Nanobody variants against CsgC

The target is CsgC, a curli assembly protein from Enterobacteriaceae. The site is a stretch of β-strands and adjoining loops, with a mix of hydrophobic, polar and charged side chains.

Target sequence: MHVLLIAAALSNQLWFEAQPQAESMVITPMATLTADCDCQLTINVVHQGQSGTSNSSQSGSVKIKGQQPQALASMRLDIPQGEWAQITVTLSNSSGVILQQSWSTPTRV

Starting nanobody (VHH): QLQLVESGGGLVQAGGSMRLSCAASRNIRIFDHGWHRQAPGKQRELVAKIGFMDTNYADSVKGRFTISRDNTKNTVYLQMNSLKVEDTAVYYCAASLSELVDSYWGQGTQVTVSS

This is the structural model for those sequences.
């Protein structure tokens, strides 16, 4: 619980919330920016499986209001054991990349 | 690249039923999917959307159309019942990783409802 000070965010933040849902994992990339942004959002998913590697990438324009946490996607992953996936989320503007973070399936086990 | 191919369109009489299929080139579980349509001289409009947790329908088709997905066949369906002449359009399948990004699109399939 982030108690506290409902103060201005001091830096741009991008993180992933991962929630088990029945037999899948729901991954929600989240962002809070210090200022308003007319951003480009790019989401890339790499899946490495027994039959090879696939890569999916989609982009779009998004208006993000500063100082407010915002979900950028809600992604359901059902990746078989022994296979690997990585989600990379990039926010950028006319000056370049603002934030980029990746989430991967757990190394396991 | 995800590739989408629609099928199942054609000619049908008003009051009839038709099912459209959207076959994907690979696993569709990570995408939200939608059916859109474009009638002659009209803008493309959302007809139905199926995401992880919910479905959504245009008011003009609620109660008549049903979107569904079969992840084992990498296919999305649109069941259209009680068809009306106003449903005549090219129907497009779409897939996106988020509502905030541009979609992959199929080539479309024609549906013509005759009176």
């Amino acid at each position: 619980m982030h108690v506290l000070l409902i103060a201005a965010a001091l830096s741009n933040q991008l993180w992933f919330e991962a929630q088990p849902q029945a037999e899948s994992m729901v991954i929600t990339p989240m962002a809070t920016l210090t200022a308003d942004c007319d951003c480009q959002l790019t989401i890339n998913v790499v899946h490495q499986g027994q039959s090879g590697t696939s890569n999916s990438s989609q982009s779009g324009s998004v208006k993000i209001k500063g100082q407010q946490p915002q979900a950028l996607a809600s992604m359901r992953l059902d990746i078989p054991q022994g296979e690997w996936a990585q989600i990379t989320v990039t926010l950028s503007n006319s000056s370049g990349v603002i934030l980029q973070q990746s989430w991967s399936t757990p190394t396991r086990v | 690249q995800l590739q989408l191919v629609e099928s199942g369109g054609g000619l049908v009489q008003a009051g009839g039923s038709m099912r459209l299929s959207c076959a994907a080139s690979r696993n569709i579980r990570i995408f939200d999917h939608g059916w859109h349509r474009q009638a002659p001289g009209k803008q493309r409009e959302l007809v139905a959307k199926i995401g992880f947790m919910d479905t959504n329908y245009a008011d003009s088709v609620k109660g008549r159309f049903t979107i569904s997905r079969d992840n084992t066949k990498n296919t999305v369906y649109l069941q259209m019942n009680s068809l009306k002449v106003e449903d005549t359009a090219v129907y497009y399948c779409a897939a996106s990783l988020s509502e905030l990004v541009d979609s992959y699109w199929g080539q479309g399939t024609q549906v013509t409802v005759s009176s």

All structures and outcomes come from comparing computed models of the interface, and none is measured. Numbering is sequential along each chain and follows no antibody scheme. Replacements are always in the binder.

1. I30→F/S103→P. In CDR1, I30 rests on target V45; in CDR3, S103 grazes target Q58. Computed against the starting design, the pair is positive for binding and becomes the running best. F30 reaches target V45, H47, L77 and I79, while P103 stays peripheral. Fuller coverage of this largely hydrophobic patch is the likely reason, though neither replacement is tested alone.

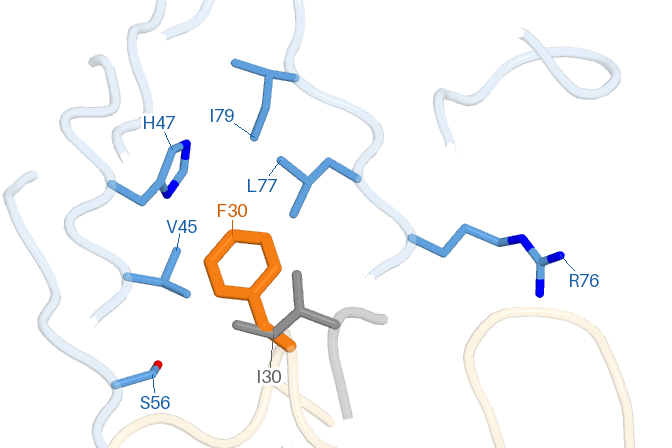
I30→F near target V45, H47, L77 and I79, with the old side chain gray, the new one orange and target residues blue. These views use one predicted model apiece and draw its polar contacts as dashes; the discussion ignores those that don't recur across predictions.

2. L100→Y/V101→S. In CDR3, L100 lies against target Q70 and L72, and V101 against target L41, Q58 and G60. The variant is predicted to bind far less avidly than the running best. No reliable pose emerges. Two aliphatic side chains become more polar, which may weaken the loop's hydrophobic hold.

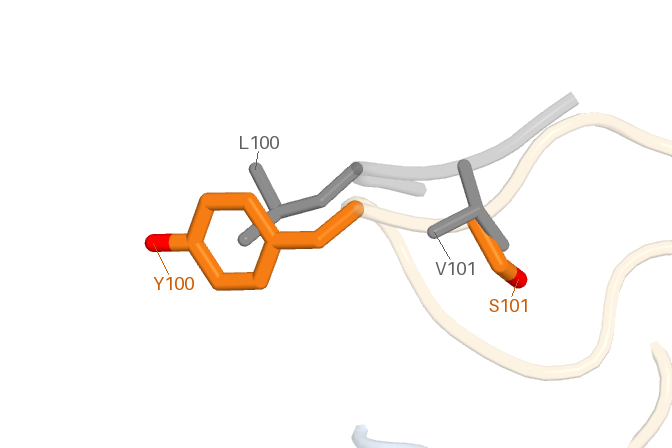
L100→Y/V101→S, with the earlier binder superposed on the new pose.

3. Y104→F. Y104, in CDR3, hydrogen-bonds to the backbone of target S57 and leans on Q58. The prediction: no real change in binding, so tyrosine stays. F104 keeps the Q58 contact without the hydrogen bond, suggesting that the hydroxyl adds little.

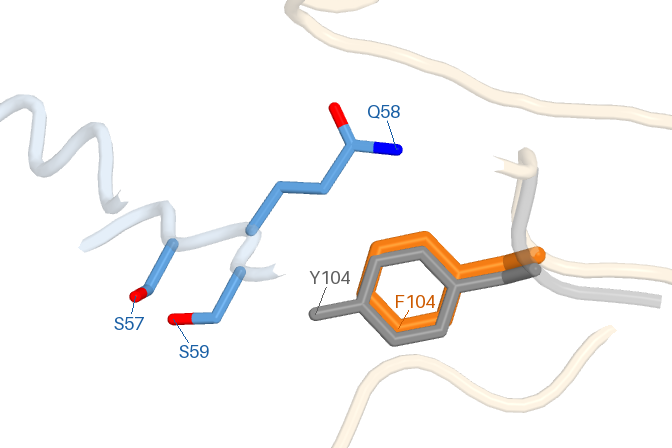
Y104→F beside target S57, Q58 and S59.

4. P103→T/Y104→Q. P103 skims target Q58, and Y104 engages target S57 and Q58. With this pair, the binder is predicted to end up binding worse. T103 has no stable contact, and Q104 only brushes Q58. Loss of the aromatic ring is a plausible cause, but this trial cannot separate the two replacements.

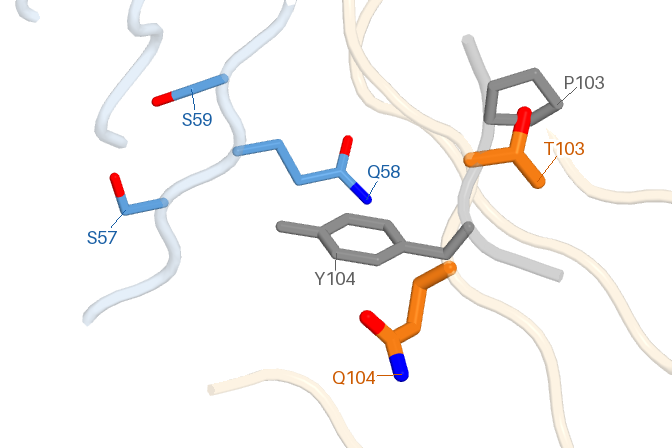
P103→T/Y104→Q beside target S57, Q58 and S59.

5. S96→N/S98→F. In CDR3, S96 lightly touches target Q58. S98 hydrogen-bonds through its backbone to target Q58 and through its hydroxyl to the backbone of target L72. Computed against the running best, the outcome is strongly negative for binding. The binder cannot be placed with confidence. Phenylalanine lacks the hydroxyl and may be too bulky, though N96 could also contribute.

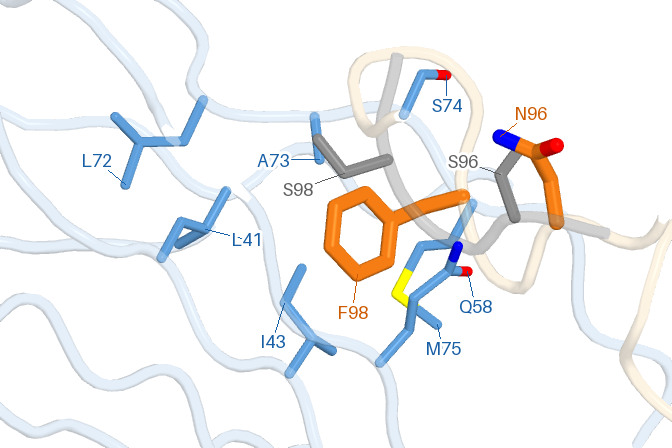
S96→N/S98→F near target L41, I43, Q58 and L72.

6. S98→M. Only the serine linking target Q58 and L72 changes. The variant is expected to bind much less avidly than the running best. M98 keeps the backbone bond to Q58 and gains contacts that include target L41 and I43, but loses the bond to L72. Added hydrophobic contact apparently cannot substitute for a compact hydrogen-bond donor.

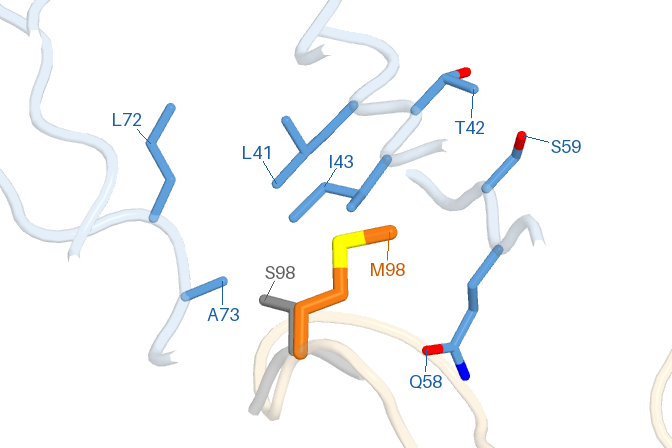
S98→M among target L41, I43, Q58, L72 and A73.

7. S98→G. This removes the side chain that bonds to the backbone of target L72. The prediction: a worse binder. G98 just grazes target A73, and its bonds to both Q58 and L72 are gone. The penalty is smaller than with methionine, suggesting that losing the hydroxyl hurts and adding bulk hurts further.

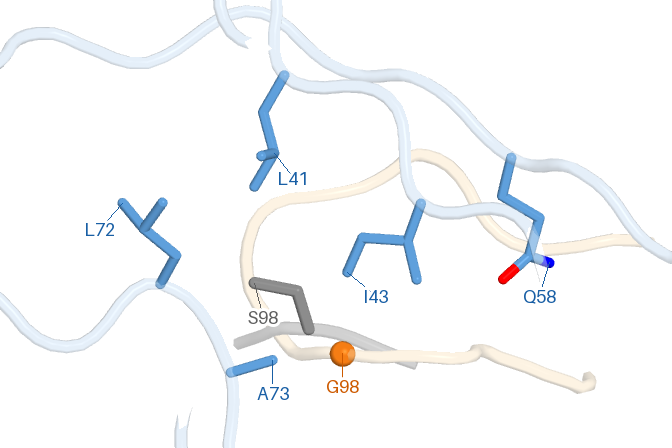
S98→G near target Q58, L72 and A73.

8. F52→K. F52, in CDR2, sits against target R76 and D78. As for this replacement, the modelled binder ends up binding about as well as before, and phenylalanine is retained. K52 runs along target S74, M75 and R76, with hydrogen bonds to S74 and R76. These may offset the lost ring contacts.

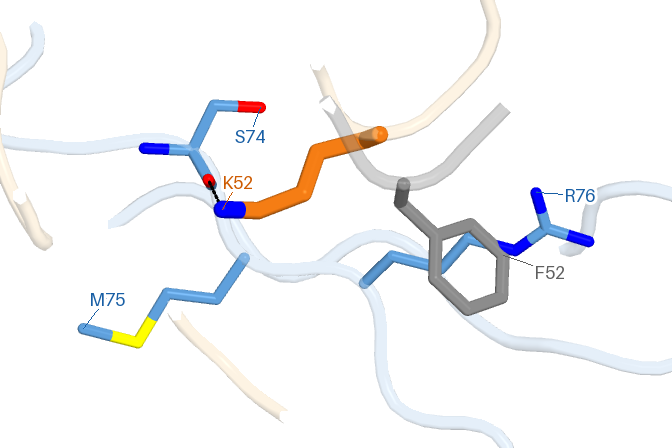
F52→K by target S74, M75 and R76, with the earlier binder superposed on the new pose.

9. V101→W. V101 nestles against target L41, Q58 and G60. Computed against the running best, tryptophan is strongly negative for binding. W101 reaches target I43 and S59 and bonds to the backbone of L72, while binder S98 loses both its original hydrogen bonds. The large ring seems to gain its contacts at the expense of the surrounding loop.

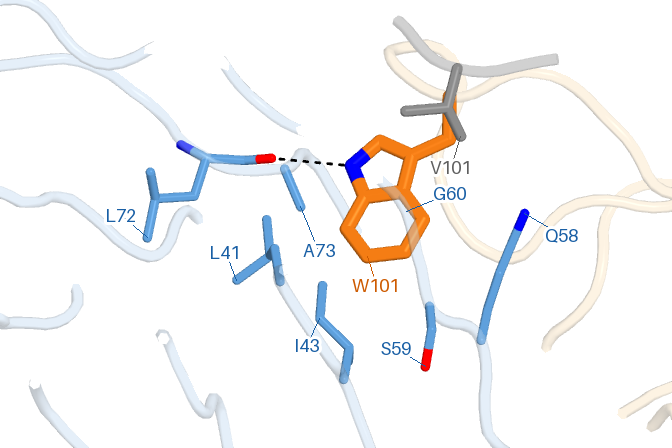
V101→W near target L41, I43, Q58 and L72, with the earlier binder superposed on the new pose.

10. N56→D/V101→S. Binder N56, in CDR2, has no lasting target contact, whereas V101 meets target L41, Q58 and G60. The variant is expected to bind far less avidly than the running best. Its pose is uncertain. Trial 2 shares V101→S, which points to the loss of valine's nonpolar surface without isolating it.

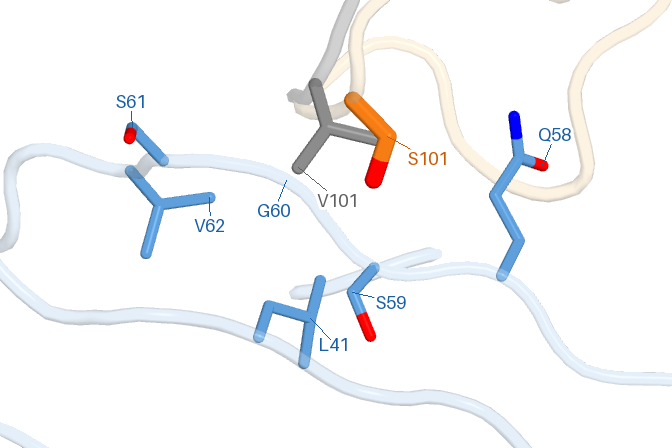
V101→S near target L41, Q58, G60 and V62.

11. S96→N/L97→Q. S96 brushes target Q58; L97 contacts target I43, S57 and Q58 and bonds to Q58 through its backbone. The prediction: a much worse binder. There is no dependable pose to inspect. A polar amide may be ill suited to the surface by I43, although N96 may share the blame.

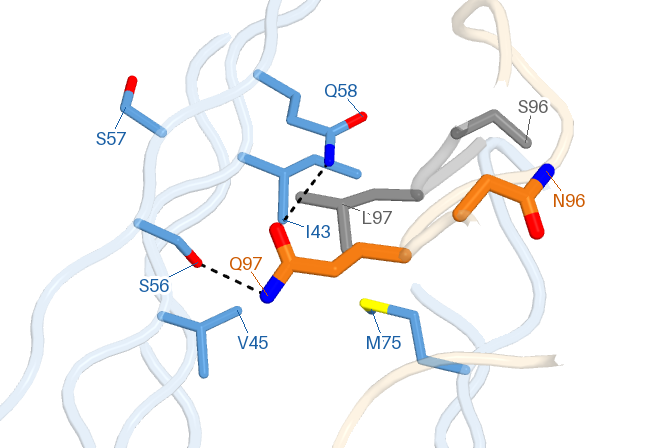
S96→N/L97→Q near target I43, V45, S57 and Q58.

12. S96→Q/L100→I. S96 is at the margin of target Q58, and L100 rests on target Q70 and L72. With these replacements, the binder is expected to end up binding about as well as before; neither is kept. Q96 remains marginal, while I100 meets target L41, V62 and L72. One aliphatic residue seems able to stand in for another here.

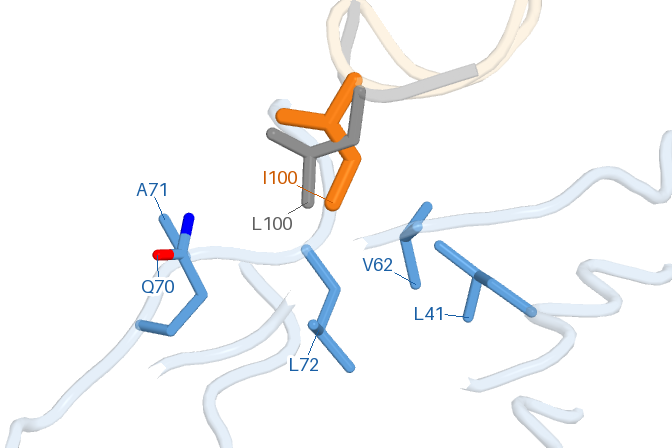
L100→I among target L41, V62, Q70 and L72.

13. Y104→Q. The tyrosine covers target Q58 and bonds to the backbone of S57. Computed against the running best, the outcome is negative for binding. Q104 holds no persistent contact. This replacement could account for trial 4 by itself, and since phenylalanine is tolerated, the ring is probably what matters.

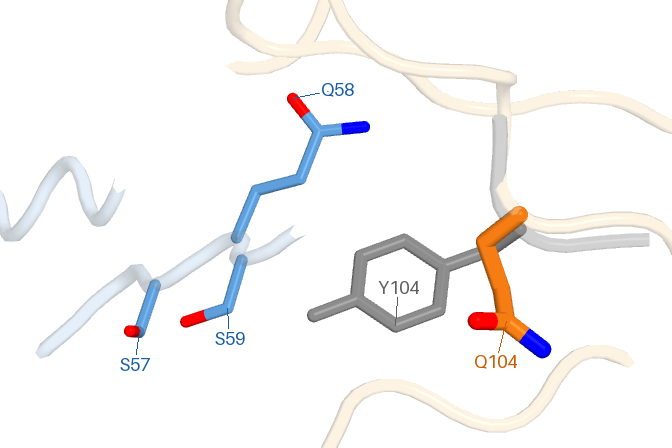
Y104→Q beside target S57, Q58 and S59.

14. M53→D. M53, in CDR2, lies against target R76. The variant is predicted to bind more avidly than the running best, and it takes that place. D53 forms a salt bridge with R76. A carboxylate presumably suits the positively charged arginine better than neutral methionine does.

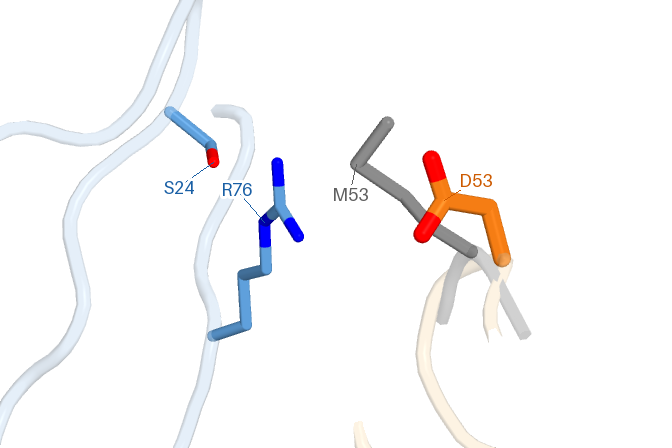
M53→D near target S24 and R76.

15. F31→S/F52→W. F31, in CDR1, rests on target S56, and F52 on target R76 and D78. The prediction: a much worse binder. The pose moves, with S31 grazing target S74 and W52 lying along S74, M75 and R76. Binder R29 loses hydrogen bonds and F30 leaves target V45, so a disturbed CDR1 may explain the decline. Either replacement could be responsible.

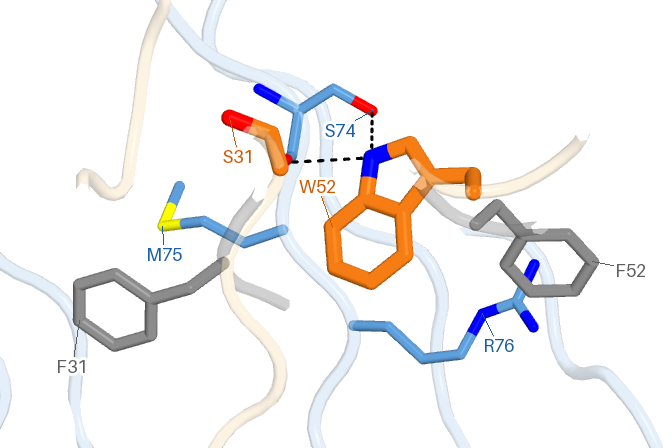
F31→S/F52→W by target S74, M75 and R76, with the earlier binder superposed on the new pose.

16. F30→V/S98→Y. F30 covers target V45, H47, L77 and I79; S98 bonds to target Q58 and L72 and touches A73. As for this pair, the modelled binder ends up binding far worse. In an altered pose, V30 retains only V45 and L77, and Y98 meets target L41 and I43 but makes neither hydrogen bond. Reduced coverage and added bulk in CDR3 may both contribute.

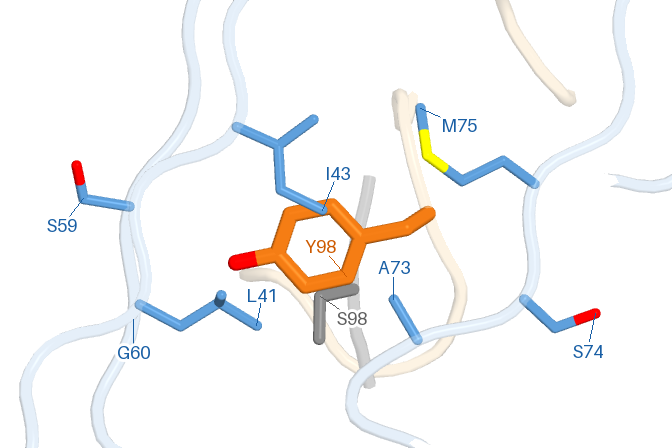
S98→Y near target L41, I43, A73 and M75.

17. F30→Y/F31→Q. F30 occupies the patch around target V45 and L77, and F31 touches target S56. Computed against the running best, the outcome is strongly negative for binding. The binder repositions: Y30 has no stable contact, and Q31 bonds to the backbone of target S74. Greater polarity at one or both positions may unseat CDR1.

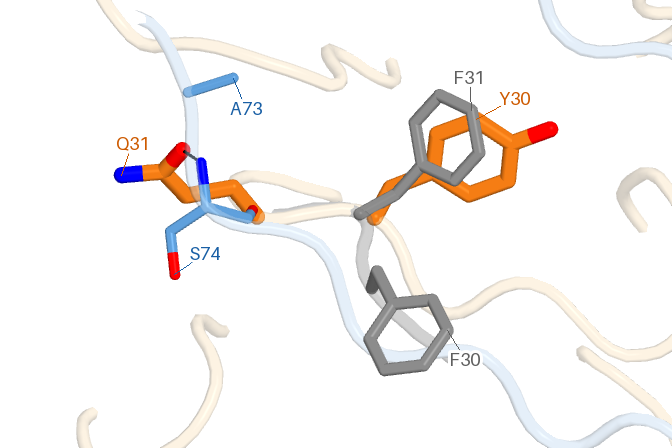
F30→Y/F31→Q by target A73 and S74, with the earlier binder superposed on the new pose.

18. S98→N. The serine bonds to target Q58 and L72 and lies against A73. The variant is expected to bind far less avidly than the running best. No trustworthy pose is available to show why. Alongside the other replacements here, the result suggests that polarity is insufficient without serine's size and geometry.

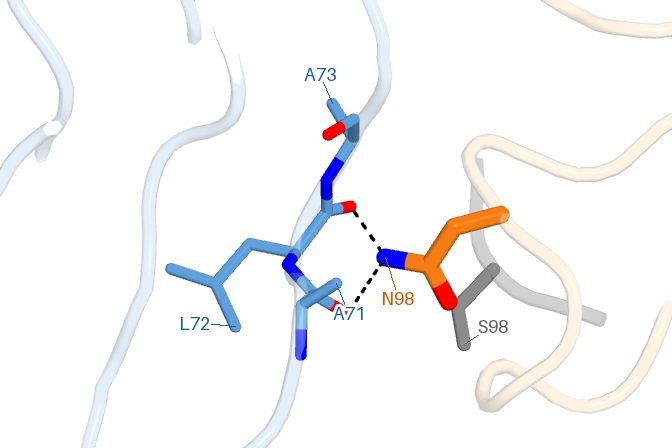
S98→N by target A71, L72 and A73, with the earlier binder superposed on the new pose.

19. V101→A. The valine contacts target L41, Q58 and G60. The prediction: a much worse binder. A101 keeps Q58 and G60 but no longer reaches L41. Given the tryptophan result, this position appears to need enough nonpolar bulk to meet L41 without disrupting the loop.

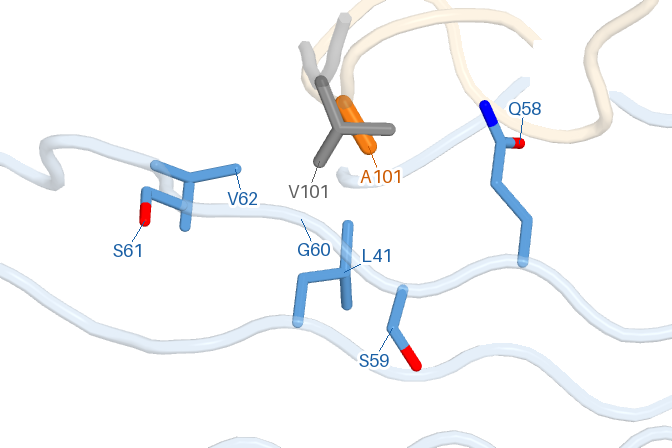
V101→A near target L41, Q58 and G60.

The best design overall comes from trial 14 and carries I30→F/M53→D/S103→P. Its interface is confidently modelled, and it is predicted to bind far better than the start.

Final sequence: QLQLVESGGGLVQAGGSMRLSCAASRNIRFFDHGWHRQAPGKQRELVAKIGFDDTNYADSVKGRFTISRDNTKNTVYLQMNSLKVEDTAVYYCAASLSELVDPYWGQGTQVTVSS

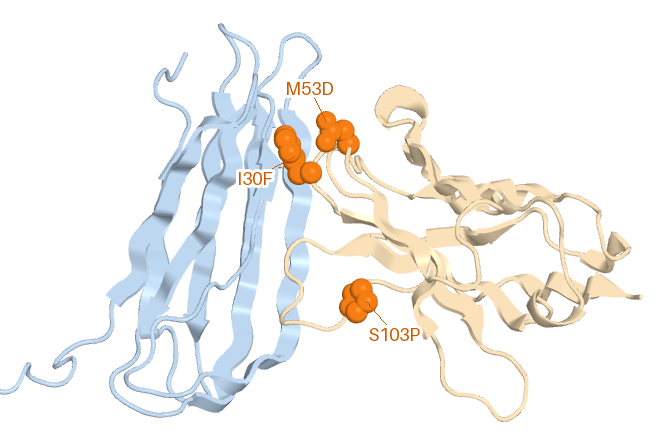
The final complex, with the target pale blue, the binder pale orange and side chains that differ from the start as orange spheres.

Against CsgC, the predictions favor a closely fitted CDR3 around target Q58, which hydrogen-bonds to the backbones of binder L97, S98 and D102. Binder position 98 prefers serine, whose hydroxyl reaches the backbone of target L72, and 101 prefers valine against target L41. Position 104 favors an aromatic ring, and 100 accepts leucine or isoleucine. Leucine at 97 appears useful, though it is replaced only in a pair.

In the other loops, the predictions favor an acidic residue at binder position 53 opposite target R76, while 52 accepts phenylalanine or lysine. Paired replacements support phenylalanine at 30, over target V45, H47, L77 and I79, and keeping F31; neighboring binder R29 forms a salt bridge with target D78. The models disfavor replacing S98, shrinking or greatly enlarging V101, removing the ring at 104, and making the hydrophobic contact residues of CDR1 and CDR3 polar.